# Designing a nanobody against a YgjP-like metallopeptidase

The target is a YgjP-like metallopeptidase domain-containing protein from Actinomycetes.

Target sequence: MRRMLDRLAAKEQRRRPSDEGLLERANELSARYLDNRARPVSVRWVENQHHRWGSCTPDHGTIRISTRLRGMPAWVVDYVIMHELVHLLVPSHGPRFWALVENYPRAERARGFLEGFSMASNGAAEDSGAPEEW

Starting nanobody, numbered sequentially along the chain: QVQLVESGGGLVQAGGTLKLSCAASGSISNLIQLAWYRQAPGKQRELVASILDDGLTYYADSVKGRFTISKDNAENTLYLRMNSLKPEDTAVYYCKAMIEEKGRAYRYWGQGTQVTVSS

Predicted complex (target, then binder):
């Protein structure tokens, strides 16, 4: 019993990036898709973001990624990181914001995945407080 | 409504140069982004380069240093100068425009122009 639990914990840890891993990934995505112009100070896993997959405080350069994304495909997590990186450059979800997000090739697929996940979980993922578009 | 017409494609030997043009016409107020995409046979359409309304450019890694995107705002024409062409650049190249209207994004595509790079 204990060995099985230890093996499962080790497996999950190898699949789940740390906060330091998130920052490294964010910098890779910014270099690749945003010409390195989005430079976050920190990217951290957070709980208690039940109304959003991520958030950004542009003035502080801080990005928060919901732990609800754990276990989702890496390209979905990357999309949420991209979404928050673009907030460092463009404050609102206007056409300019989406133009930059769409530099990420899997943006449309990731949006569909997140929308489908939300529909399967609670029937509709709209108007839960102050939701951001994903 | 926006119409996009690409031109300048053709057959070129490896190492060669082509310049693609995309003429935009119609209701093009509040143009946000112009972009070049390409699709090789059996592959998904991929973003090659884009230019935002403030002049910020993006290039895919596969074309950085070889391709240059530019626009002529007076003529509403987007360009892609392609230098040092390789056989893997062979594809249909599509022009895309993103327009803002009442806070919404509308995306328009051209019909495409064939680029073939022989070895």
């Amino acid at each position: 019993m204990r060995r099985m639990l230890d093996r499962l914990a080790a497996k999950e840890q190898r699949r789940r990036p740390s906060d330091e891993g998130l920052l490294e990934r964010a910098n890779e995505l910014s270099a690749r898709y945003l010409d390195n112009r989005a430079r976050p100070v920190s990217v951290r896993w957070v709980e208690n973001q039940h109304h959003r997959w991520g958030s950004c405080t542009p003035d502080h350069g801080t990005i928060r990624i919901s732990t609800r994304l754990r276990g989702m495909p890496a390209w979905v997590v990357d999309y949420v990181i991209m979404h928050e990186l673009v907030h460092l450059l463009v404050p609102s979800h206007g056409p300019r914001f989406w133009a930059l997000v769409e530099n990420y090739p899997r943006a449309e697929r990731a949006r569909g995945f997140l929308e489908g996940f939300s529909m399967a979980s609670n029937g509709a993922a709209e108007d839960s407080g102050a939701p951001e578009e994903w | 409504q926006v119409q996009l017409v690409e031109s300048g494609g053709g057959l070129v030997q490896a190492g060669g140069t082509l310049k693609l043009s995309c003429a935009a016409s119609g209701s093009i107020s509040n143009l946000i982004q112009l972009a070049w995409y390409r699709q090789a046979p059996g592959k998904q359409r991929e973003l090659v380069a884009s230019i935002l309304d403030d002049g910020l450019t993006y290039y895919a890694d596969s074309v950085k240093g070889r391709f240059t995107i530019s626009k002529d705002n007076a003529e509403n024409t987007l360009y892609l100068r392609m230098n040092s062409l390789k056989p893997e650049d062979t594809a249909v190249y599509y022009c895309k425009a993103m327009i803002e209207e009442k806070g919404r994004a509308y995306r328009y595509w051209g019909q495409g122009t064939q680029v073939t790079v022989s070895s």

All structures and binding effects described here are computed, not measured.

## M98Y

What happens when the binder's M98, in CDR3, becomes tyrosine? The calculation strongly disfavors it. Methionine rests against P95 and A99 on a target helix, whereas the variant finds no reliable pose. A rigid ring may fit this spot poorly compared with a flexible chain.

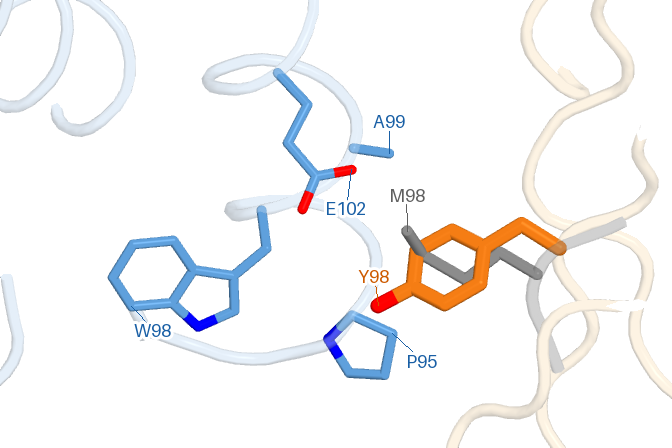
M98Y beside target P95, W98, A99 and E102, with the old side chain gray, the new one orange and target residues blue. Dashes in these pictures mark polar contacts in a single prediction; the text counts only contacts that most of the models share.

## R107S

How does serine fare in place of R107, also in CDR3? It comes out far behind in the prediction. Arginine forms a salt bridge with the target's E102, which short, neutral serine cannot reproduce. That loss may be why the variant's placement is uncertain.

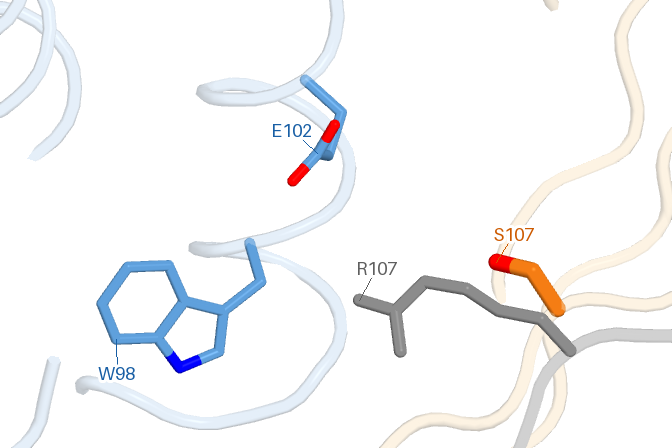
R107S near target W98 and E102.

## R104W and R107K

What about pairing R104W with R107K in CDR3? The modelled interaction gets weaker. In the baseline, the binder's R104 only grazes target P95, while R107 pairs with target E102. No dependable pose emerges for the variant, and this result cannot apportion blame between the substitutions.

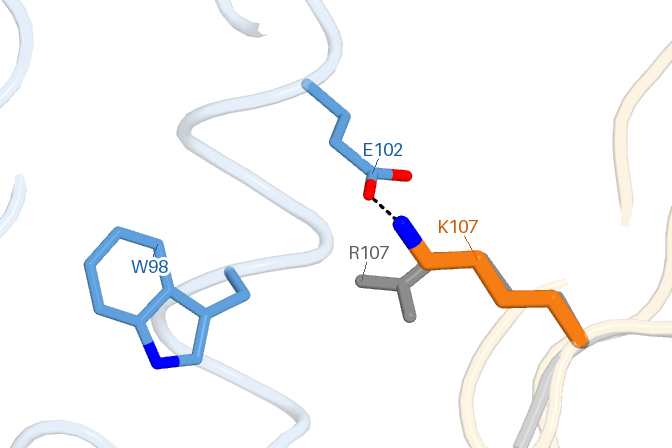
R107K near target W98 and E102.

## I32L and D54E

How do I32L in CDR1 and D54E in CDR2 do together? The pair is heavily disfavored by the calculation. The binder's I32 lies against target P95 and R96, and its D54 forms a salt bridge with that same arginine. Both substitutions preserve chemical character, yet the model cannot place the variant convincingly, suggesting that shape or reach matters at one or both positions.

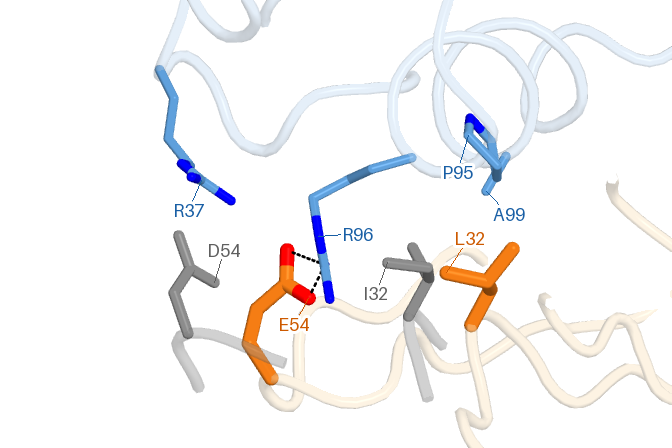
I32L and D54E with target R37, P95, R96 and A99.

## L52W

What does tryptophan do at L52 in CDR2? The modelled interaction gets much weaker. Leucine makes a hydrophobic contact with the target's L100, while the variant has no trustworthy pose. The double ring may be too bulky for the space.

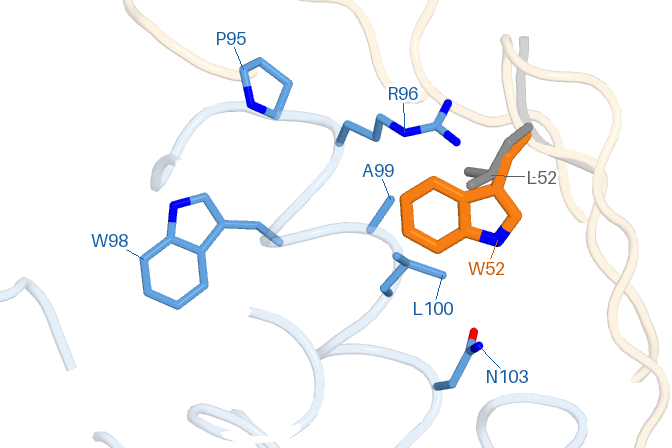
L52W laid onto the earlier design's pose, near target R96, A99, L100 and N103.

## L52F

And phenylalanine at the same position? This variant comes out ahead in the prediction and becomes the baseline. The ring keeps leucine's contact with target L100 and extends to A99, plausibly covering more of the helix's nonpolar surface. Nearby, the binder's L56 gains contacts with target D35 and L100, although some others disappear, including a salt bridge from binder K96 to target E102.

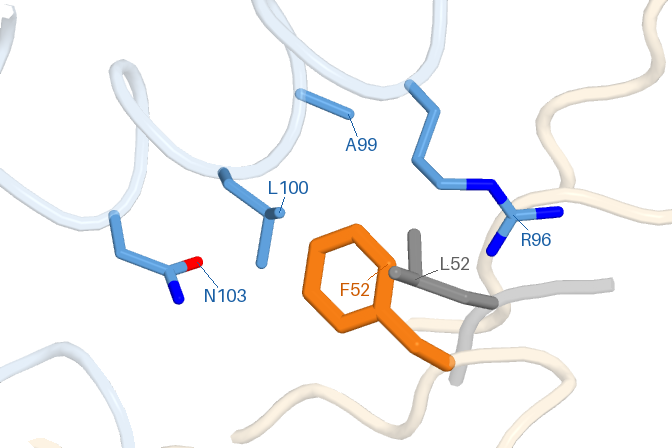
L52F among target R96, A99, L100 and N103.

## Y58M and E100D

What follows from Y58M in CDR2 combined with E100D in CDR3? The calculation favors the pair, and both substitutions join the baseline. Tyrosine lies against target R32, Y33 and N103; in a shifted pose, methionine instead meets the target's loop residues L34, D35 and R37, along with L100. The binder's shortened D100 now only brushes target P95, where glutamate made fuller contact.

The shift also brings hydrogen bonds from binder Q33 to target N103 and from framework Y37 to the backbone of target E102, while binder D53 loses its salt bridge with target R96. Neither substitution can be credited alone.

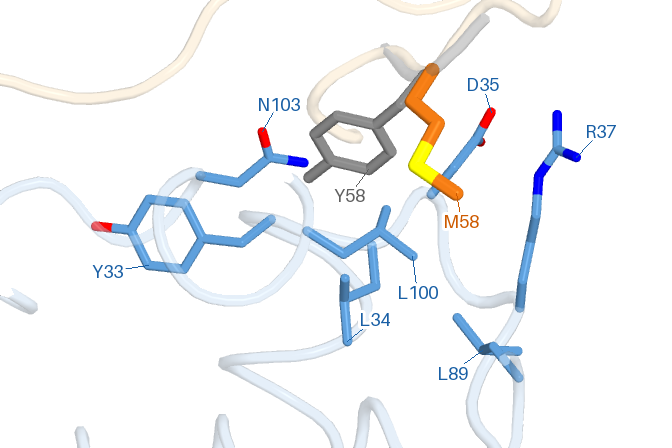
Y58M with the old binder laid onto the new pose, near target Y33, L34, D35, R37, L100 and N103.

## M58W

How does the binder respond when M58 becomes tryptophan? It falls far behind in the prediction. Tryptophan trades methionine's contacts for packing against target Y33 and N103 and hydrogen bonds to the backbone of R32 and Y33. Meanwhile, the binder's Q33 and Y37 lose their hydrogen bonds to target E102 and N103. The large ring may gain its local contacts at the expense of the wider fit.

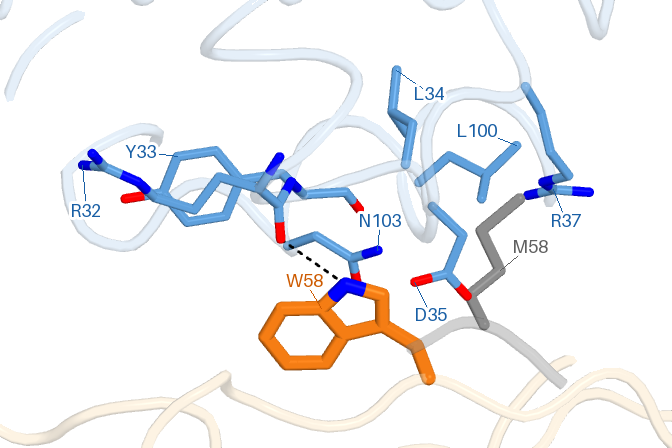
M58W near target R32, Y33, L34, D35, R37 and N103.

## D54T

What if the binder's D54 becomes threonine? The modelled interaction weakens. Aspartate forms a salt bridge with target R96, which neutral threonine hardly reaches. The pose moves and binder D53 pairs with that arginine instead, but apparently does not compensate; binder Y37 also loses its backbone hydrogen bonds to the target.

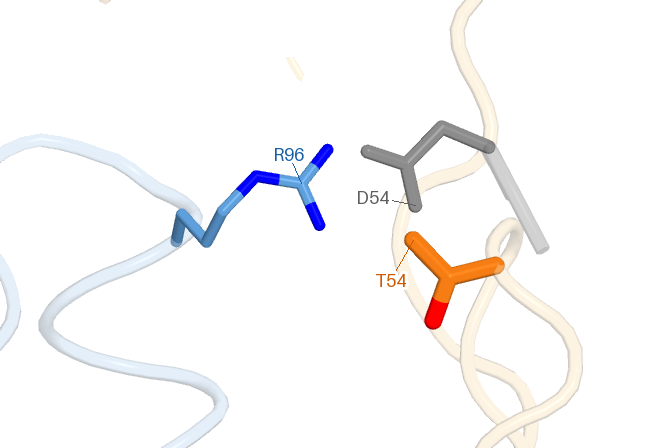
D54T beside target R96.

## M58V

How does valine compare with the binder's M58? The prediction is essentially unchanged, so methionine stays. In a shifted pose, valine touches only target Y33, giving up L34, D35, R37 and L100, while binder F52 gains contact with target N103. Methionine's particular contacts therefore seem replaceable.

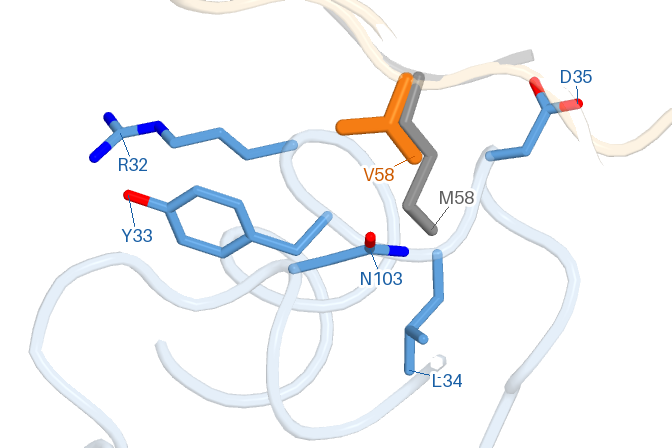
M58V with the old binder laid onto the new pose, near target R32, Y33, L34, D35 and N103.

## R107K

What does R107K do on its own? It is disfavored by the calculation. The baseline's arginine forms salt bridges with target E102 and E108, despite lying close to the target's positively charged R111. Lysine holds no lasting contact, and the pose changes. Charge alone seems insufficient, perhaps because arginine reaches farther and offers more hydrogen-bond donors.

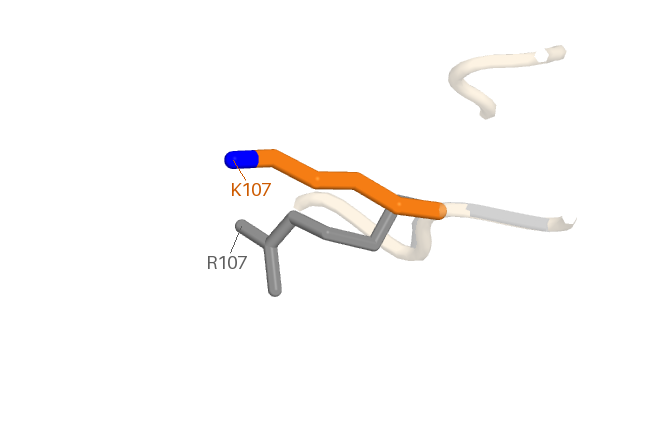
R107K with the old binder laid onto the new pose and no target residue near enough to draw.

## F52L

What happens if the binder's F52 returns to leucine? The variant comes out behind in the prediction. Phenylalanine now spans target R96, A99 and L100, whereas leucine reaches only L100 and the binder repositions. This supports the inference that a single ring fills the site better.

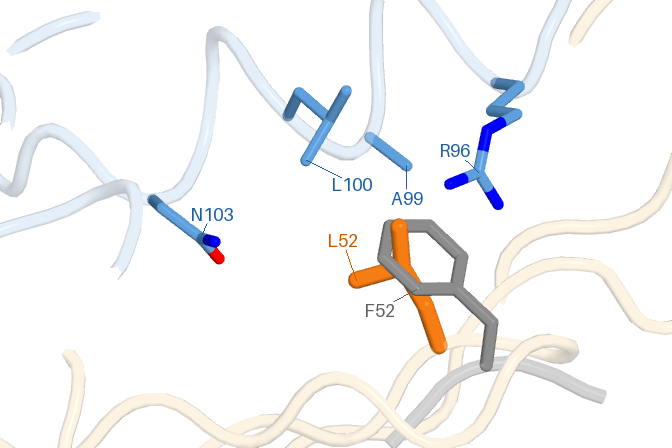
F52L among target R96, A99, L100 and N103.

## I32V

What is the effect of valine at the binder's I32? The modelled interaction becomes far weaker. Isoleucine sits against target P95; valine, one carbon smaller, contacts R96 instead. The pose shifts, and binder Y37 loses its hydrogen bonds to the backbone of target E102 and N103. Isoleucine may help seat the binder, though the contacts do not fully explain so large a drop.

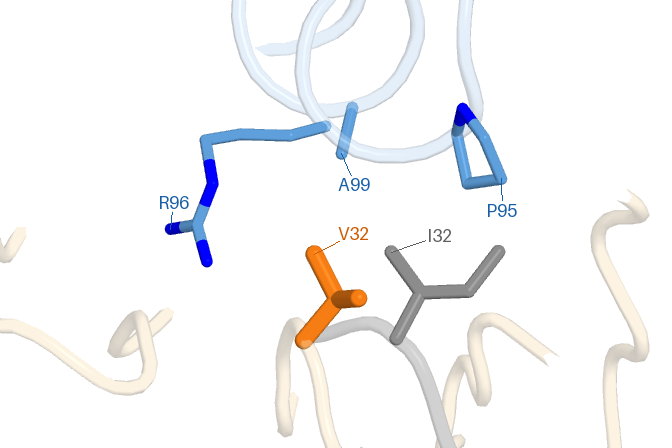
I32V near target P95, R96 and A99.

## A105L

What comes of replacing A105 in CDR3 with leucine? The modelled interaction gets stronger, and the substitution enters the baseline. Alanine has no persistent target contact in the current pose, whereas leucine reaches the target's P95 and W98. The longer side chain probably buries nonpolar surface on those rings, with no evident cost elsewhere.

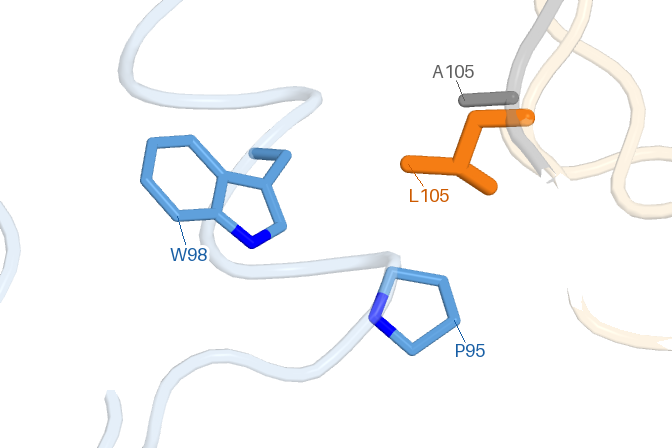
A105L beside target P95 and W98.

## F52W and L56F

How do F52W and L56F fare together in CDR2? The calculation disfavors them by a wide margin. Tryptophan retains target A99 and L100 but loses R96. Phenylalanine settles against target D35 and R37, where leucine only skimmed R37 and R96. The pose shifts, breaking the hydrogen bonds from binder Q33 to target N103 and from binder Y37 to target E102. Crowding at position 52 would agree with L52W, but the two effects cannot be separated.

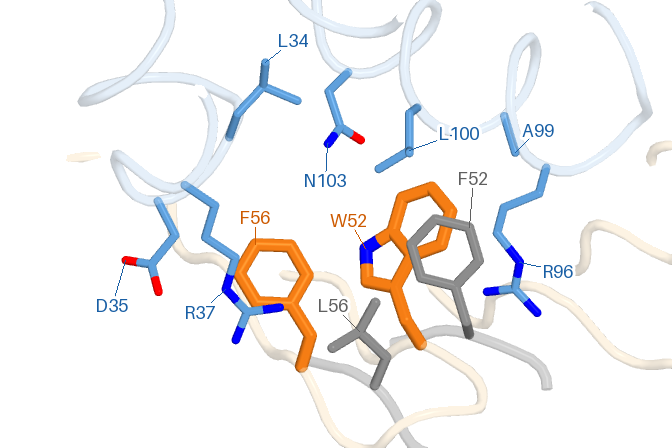
F52W and L56F near target D35, R37, R96, A99 and L100.

## What the predictions favor

The best design carries L52F, Y58M, E100D and A105L. It comes out far ahead of the start in the prediction, with a confidently modelled interface.

Final sequence: QVQLVESGGGLVQAGGTLKLSCAASGSISNLIQLAWYRQAPGKQRELVASIFDDGLTMYADSVKGRFTISKDNAENTLYLRMNSLKPEDTAVYYCKAMIDEKGRLYRYWGQGTQVTVSS

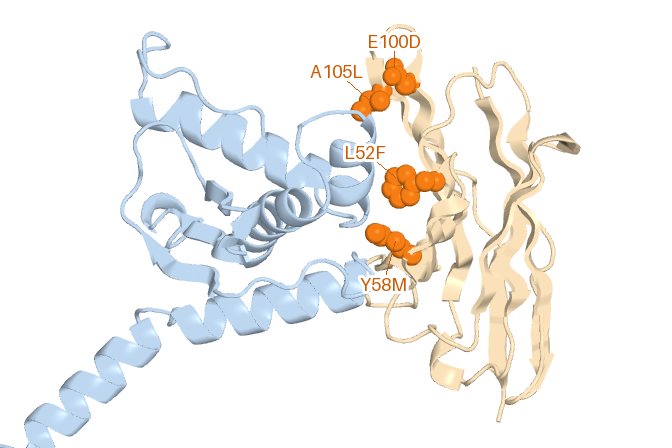
The final complex, with the target pale blue, the binder pale orange and side chains that differ from the start as orange spheres.

The predictions favor closely sized hydrophobic side chains along the target helix from P95 to N103: binder I32 on P95, F52 across R96, A99 and L100, M98 on A99, and L105 on P95 and W98. Around these, they favor aspartate at binder position 54 for target R96 and arginine at 107 for target E102.

Binder position 58, beside the target's L34 to R37 loop, accepts methionine or valine. The binder's Q33 and Y37 add hydrogen bonds around target E102 and N103, but neither is varied directly, and M58V loses some of these bonds without a predicted penalty.

The calculations argue against tryptophan at binder positions 52 and 58, tyrosine at 98, smaller side chains at 32 and 52, neutral threonine at 54, and serine or even lysine at 107.